Design review of a nanobody against a bacterial lipoprotein

The starting design is a 121-residue nanobody (VHH), modelled against a patch of strands and loops on a bacterial lipoprotein. All structures and outcomes here are computed predictions, and none has been checked by experiment.

Target sequence: MNRWLKPLAAVAMSAGLLTACATPNASVEIQGEVWFKERIALPPQAVLSVQIQDVSKMDAPAVVLAAFERDDVTTPAPFGFVIPRDQFEAGHTYSVGAKITLDGKLMFINTQSYPIDLGDSAPISVLVQRVGG

Starting binder sequence: QVQLVESGGGLVQAGGSLRLSCAASGFTFDDNDMHWYRQAPGKEREWVAAIFFLASYTHYADSVKGRFTISRDNAKNTVYLQMNSLKPEDTAVYYCNVRDVSGSGSYGNYWGQGTQVTVSS

Folding the sequences together gives this model.
């Protein structure tokens, strides 16, 4: 627990007029977890990639707004993004994409759309499915 | 047909406790994440808590963290919200929600009818 967690709150309290006059949040929080249904452990070098994507153009690659990768993946694997609200354009469609690779080979990817609703702060449960067959 | 039925709401004094229940049917409950939302008079509906289908993984809105506990009983197809240290600002209609039912072929939101919680000072 950060002892100075309240310095921002102290500024907000001292500027009580700011809270009354404050605009909506300047950032969008997008959080959730990545899952797969298989009851297996991944090798430690497997890499989870999670992306926030603008998927508005059907005939073009998605535009990535934010991404992270990590190894040593266990599921459910948490993710979180804080993205300035002004990076989201009106009329555009945004989604969460996730994949797991091992030694560069795709092992899991989401096959279902996970659209982002900027007005809903609920965490997003992203199911990834084993590629193959 | 997906059906969610909330119960357990009522009138309680500030500092008190209530436990909400949501009975679910019409989908494979064990494979779906469950949520609670609430809507206060004159406000938009807001997310409160989530429990992912692995019941050890829960999430809470900051306004209720430490006071509310979401849980599920897969044998009864029921999700619960234990609400402690209730405040007048918790007054709302509470809704149970499932967002992405297995086998539906679409991403959707399904809501119950809601249960009223009123917290008096």
């Amino acid at each position: 627990m950060n002892r100075w967690l309240k310095p921002l709150a102290a500024v907000a309290m001292s500027a009580g007029l700011l809270t009354a006059c404050a605009t909506p949040n300047a950032s969008v929080e997008i959080q959730g977890e990545v899952w797969f249904k298989e009851r297996i452990a991944l090798p430690p070098q497997a890499v989870l990639s999670v992306q926030i994507q603008d998927v508005s153009k059907m005939d073009a690659p998605a535009v990535v707004l934010a991404a992270f990768e990590r190894d040593d993946v266990t599921t459910p694997a948490p993710f979180g993004f804080v993205i300035p609200r002004d990076q989201f354009e009106a009329g555009h469609t945004y989604s969460v994409g996730a994949k797991i690779t091992l030694d560069g080979k795709l092992m899991f990817i989401n096959t279902q759309s996970y659209p982002i609703d900027l007005g809903d702060s609920a965490p997003i449960s992203v199911l990834v499915q084993r590629v193959g067959g | 047909q997906v059906q969610l039925v909330e119960s357990g709401g009522g009138l309680v004094q500030a500092g008190g406790s209530l436990r909400l229940s949501c009975a679910a049917s019409g989908f494979t409950f064990d494979d779906n994440d469950m949520h609670w939302y609430r809507q206060a008079p004159g406000k938009e509906r807001e997310w409160v808590a989530a429990i992912f289908f692995l019941a050890s993984y829960t999430h809470y809105a900051d306004s209720v963290k430490g006071r509310f506990t979401i849980s599920r009983d897969n044998a009864k197809n029921t999700v619960y919200l234990q609400m402690n240290s209730l405040k007048p600002e918790d007054t709302a209609v509470y809704y149970c929600n499932v967002r992405d039912v297995s086998g539906s072929g679409s991403y959707g939101n399904y809501w119950g009818q809601g249960t009223q919680v009123t917290v008096s000072s």

Numbering is sequential along each chain and follows no antibody scheme. Binder framework residue Trp47 and CDR2 residues Ala50, Phe52 and His59 gather around target Pro123. Binder Phe53 and Leu54 rest on target Trp35, Tyr57 on target Pro76, and Tyr107 on target Pro115. Hydrogen bonds join binder Asp33, Tyr37 and His59 to target Ser125, Asp120 and Glu33 respectively, and binder Arg99 forms a salt bridge with target Asp120. Each step edits the parent sequence, the best design so far, and is compared with it.

1. Predicted engagement of the target by the F52K variant wanes. Binder Phe52 lies against target Glu33, Pro123 and Ser125, whereas the lysine variant cannot be placed reliably. Lysine could in principle pair with the glutamate, but the site probably depends more on a broad, nonpolar ring.

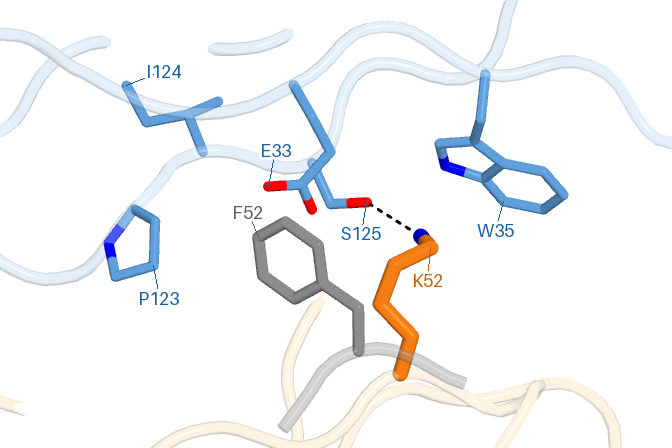
F52K, with the old side chain in gray, the new one in orange, and target Glu33, Trp35, Pro123, Ile124 and Ser125 in blue. These views use one predicted model apiece and draw its polar contacts as dashes; the description keeps to bonds found in a majority of the models.

2. If the binder is edited by A50Y, it is expected to bind less strongly. The methyl group of binder Ala50 sits against target Pro123, and with tyrosine no dependable complex emerges. A large ring likely overfills a space already shared with other binder side chains.

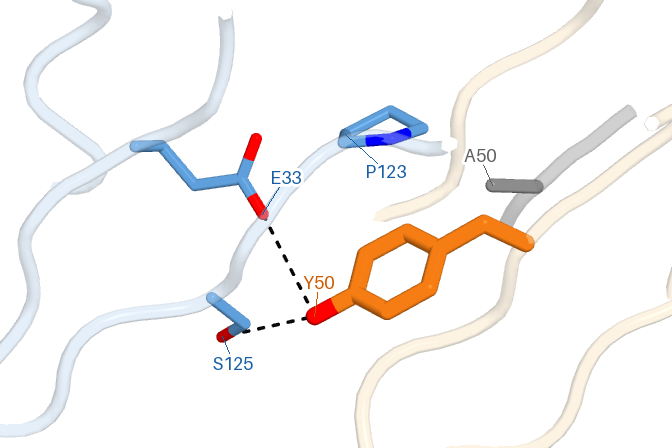
A50Y, shown with target Glu33, Pro123 and Ser125.

3. The modelled grip of the H35R variant loosens. Binder His35, in CDR1, only grazes target Ala122 and Pro123, and arginine leaves the binding arrangement uncertain. Light contact need not mean spare room: a long, charged side chain may be hard to accommodate here.

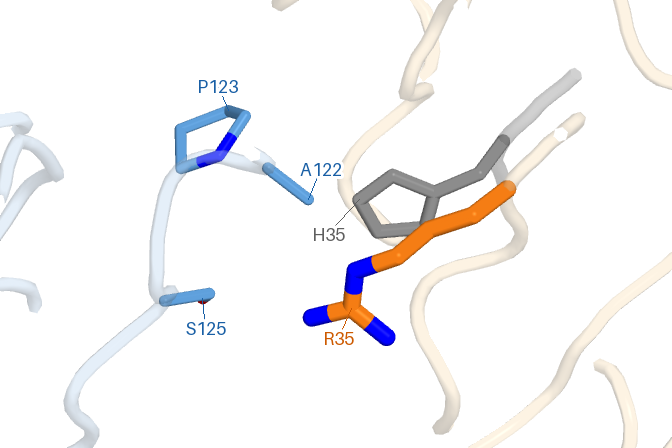
H35R, shown with target Ala122, Pro123 and Ser125.

4. Computed affinity following Y107F turns out about the same, and the edit is not kept. Binder Tyr107, in CDR3, leans on target Pro115, while phenylalanine, lacking the hydroxyl, holds no lasting contact. That contact therefore seems to contribute little.

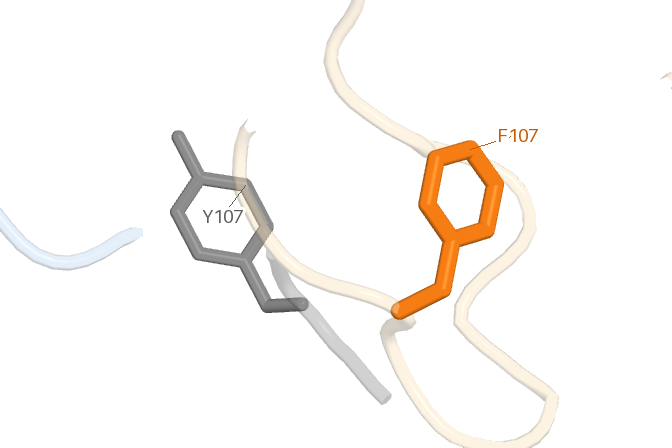
Y107F, with the old binder laid onto the new pose and no target residue near enough to draw.

5. Predicted engagement by the Y57L variant is essentially unchanged, so the parent sequence stays. Leucine preserves the contact that binder Tyr57 makes with target Pro76 and also reaches target Glu33. The aromatic ring appears dispensable, and a nonpolar contact with the glutamate brings no evident gain.

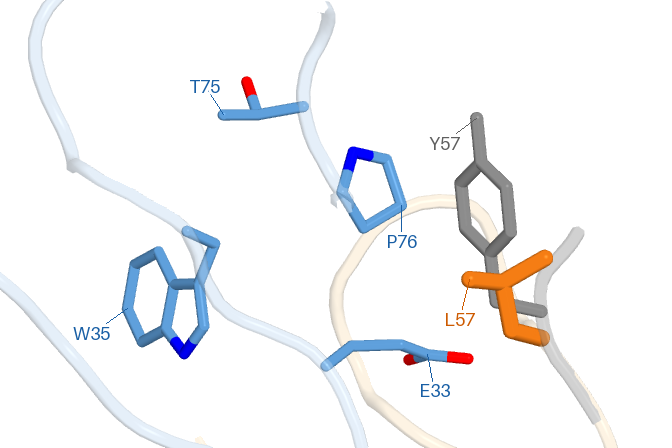
Y57L, shown with target Glu33, Trp35, Thr75 and Pro76.

6. Edited by Y107L, the binder is expected to bind about as strongly, and tyrosine is retained. Like phenylalanine, leucine gives up the steady contact with target Pro115 and finds no replacement. Together the two edits suggest that this position carries little of the interface.

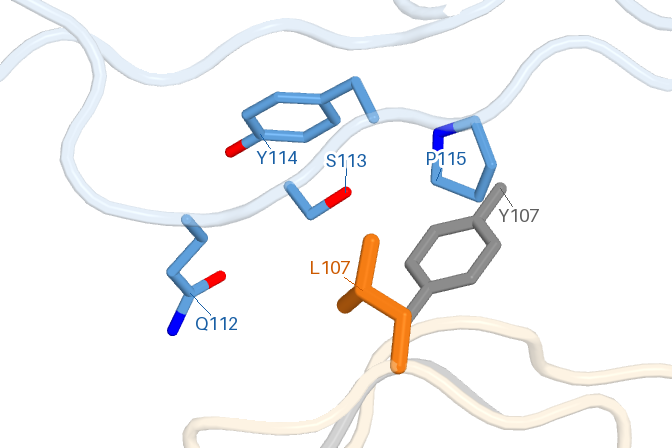
Y107L, shown with target Gln112, Ser113, Tyr114 and Pro115.

7. The grip of the R99G variant is predicted to loosen. Binder Arg99, in CDR3, pairs its positive charge with target Asp120, and the glycine variant has no trustworthy docked position. Loss of the salt bridge is a likely cause, though glycine may also make the loop more flexible.

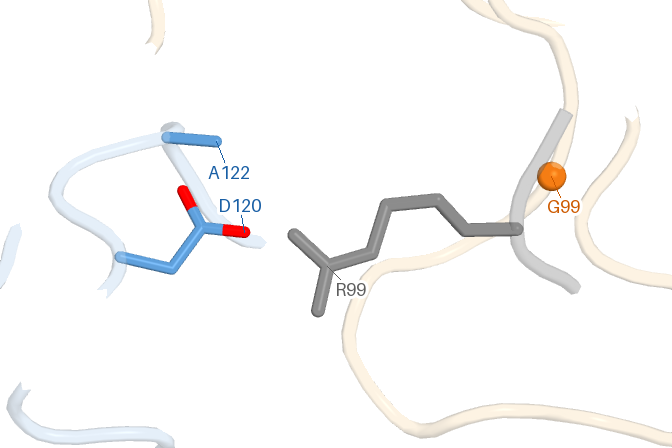
R99G, shown with target Asp120 and Ala122.

8. Modelled affinity following R99I turns out lower. Isoleucine offers bulk and a more restricted backbone than glycine, but no charge for target Asp120, and the complex is again uncertain. Both replacements of binder Arg99 remove the salt bridge, which makes that the simplest shared explanation.

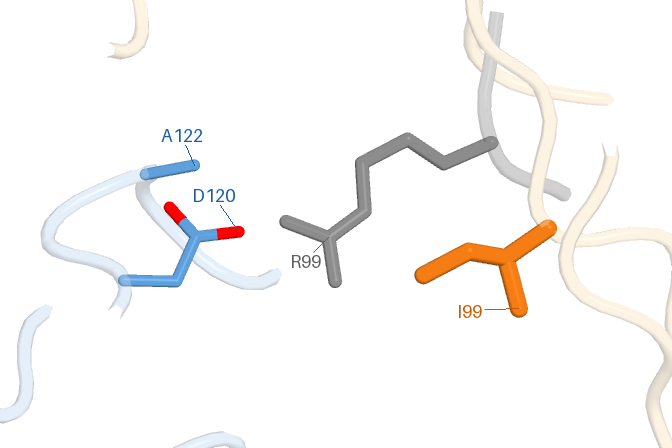
R99I, shown with target Asp120 and Ala122.

9. Predicted engagement by the Y57T variant intensifies greatly, and it becomes the parent sequence. Binder Thr57 gives up tyrosine's contact with target Pro76 and instead sits against target Glu33, forming a hydrogen bond to it. Leucine also touches that glutamate without benefit, so the gain plausibly comes from a hydroxyl held at the right distance on a short side chain.

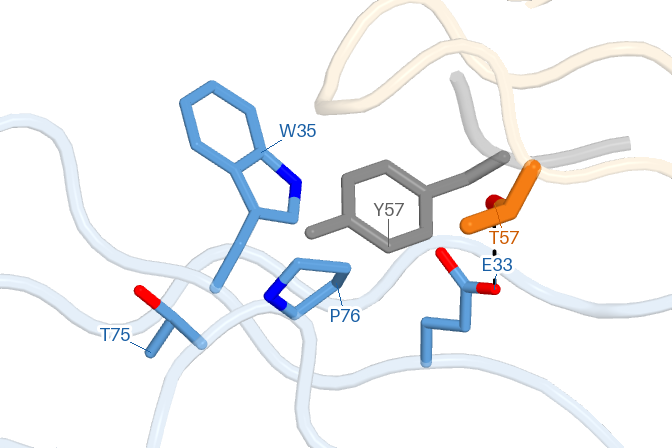
Y57T, shown with target Glu33, Trp35, Thr75 and Pro76.

10. With L54V added, the binder is expected to bind more strongly, and the edit is carried forward alongside Y57T. In the parent sequence, binder Leu54 has shifted from target Trp35 to Thr75 and Pro76. Valine touches both Trp35 and Pro76, so its shorter, branched side chain may fit better against those two rings.

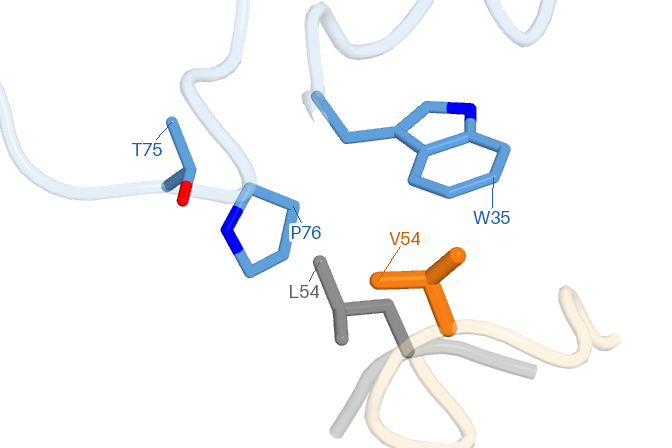
L54V, shown with target Trp35, Thr75 and Pro76.

11. The computed grip of the D33G variant loosens sharply. Binder Asp33, in CDR1, by now only brushes target Ser125, and glycine makes no persistent contact. Binder Tyr107 regains target Pro115, which does not compensate. These small contact changes do not explain so large a loss; added flexibility in CDR1 is one possibility.

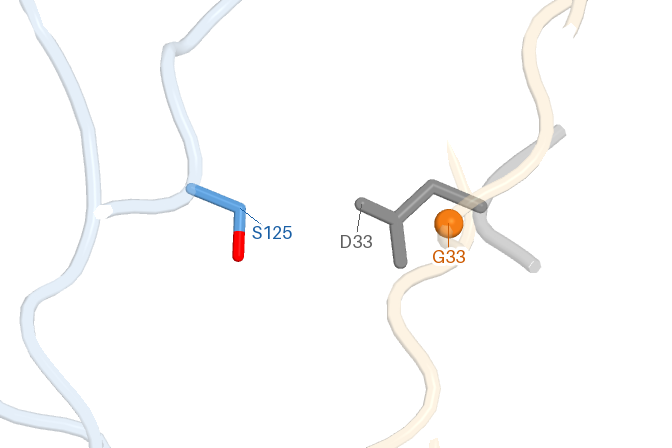
D33G, shown with target Ser125.

12. Predicted affinity following D33N turns out higher, and the edit joins the parent sequence. Binder Asn33 forms a hydrogen bond with target Ser125, restoring a link that aspartate has in the starting design but subsequently loses. Asparagine is similar in size, is neutral and can donate as well as accept hydrogen bonds, which probably suits the adjusted interface.

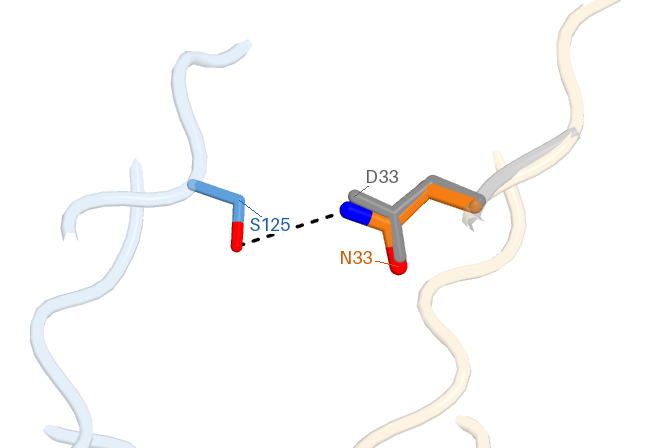
D33N, shown with target Ser125.

13. Modelled engagement by the S104Y variant stays much the same, and the edit is not adopted. Neither binder Ser104, in CDR3, nor the tyrosine maintains contact with the target. The added aromatic surface apparently finds no partner.

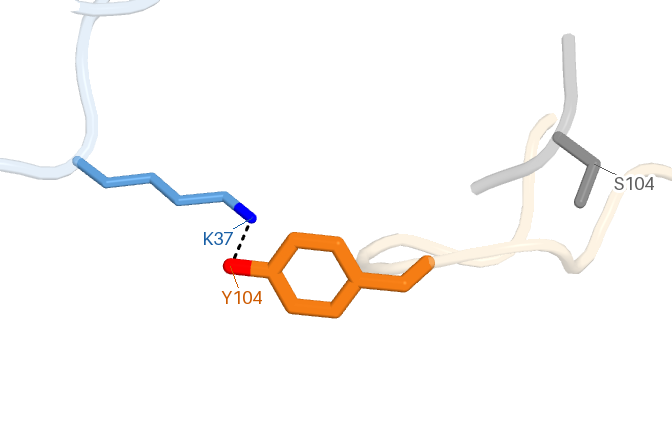
S104Y, with the old binder laid onto the new pose and target Lys37 drawn.

14. If the binder is edited by A55I, it is predicted to bind less strongly, so alanine stays. Binder Ala55, in CDR2, touches target Pro76, and so does isoleucine, leaving the loss unexplained by contacts alone. The larger, branched side chain may crowd the proline or strain the binder loop.

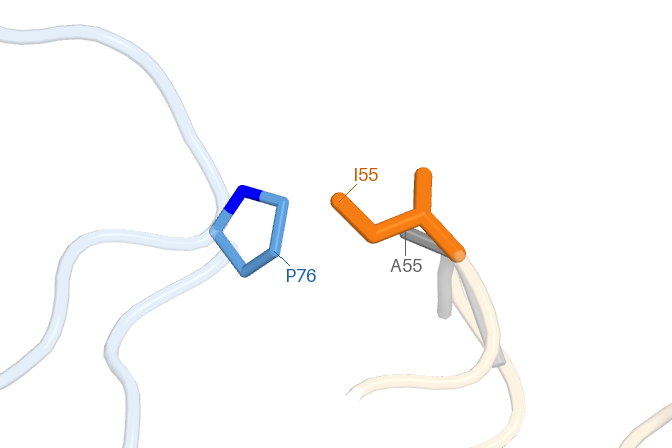
A55I, shown with target Pro76.

15. The predicted grip of the S104N variant neither tightens nor loosens appreciably, and the parent sequence stands. Asparagine, like binder Ser104, has no stable partner on the target. As with tyrosine, the outcome fits a position outside the working interface.

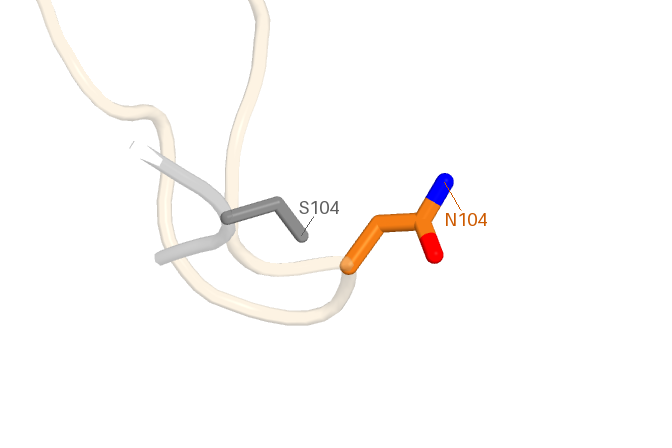
S104N, with the old binder laid onto the new pose and no target residue near enough to draw.

The best design overall is D33N+L54V+Y57T. It is predicted to bind far better than the starting design, and its interface is modelled with confidence.

Final binder sequence: QVQLVESGGGLVQAGGSLRLSCAASGFTFDDNNMHWYRQAPGKEREWVAAIFFVASTTHYADSVKGRFTISRDNAKNTVYLQMNSLKPEDTAVYYCNVRDVSGSGSYGNYWGQGTQVTVSS

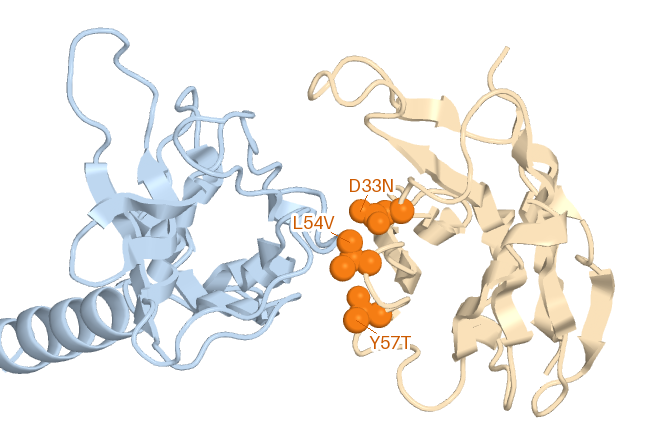
The whole final complex, with the target in pale blue, the binder in pale orange and the side chains of D33N+L54V+Y57T as orange spheres.

The predictions favor a binder that covers target Pro123 and its neighbors with closely fitted side chains: aromatic Trp47 and Phe52, small Ala50, and His59. Beside this core, target Trp35 and Pro76 take nonpolar contacts from binder Phe53, Val54 and Ala55, with compact residues preferred at 54 and 55.

The polar sites favor matched partners. Target Glu33 takes hydrogen bonds from binder His59 and the short, hydroxyl-bearing Thr57, whose introduction gives the largest predicted gain. Target Ser125 suits the neutral amide of binder Asn33. Target Asp120 calls for the positive charge of binder Arg99 and also bonds to binder Tyr37. Binder Tyr37, Trp47, Phe53 and His59 are never edited, so their importance rests on modelled contacts alone. Binder Asp62 lies near target Glu29, a possible repulsion that remains unexplored.

The predictions disfavor added bulk at binder positions 50 and 55, arginine at 35, lysine at 52, uncharged replacements at 99 and, most sharply, glycine at 33. The edits tried at binder positions 104 and 107 make little predicted difference.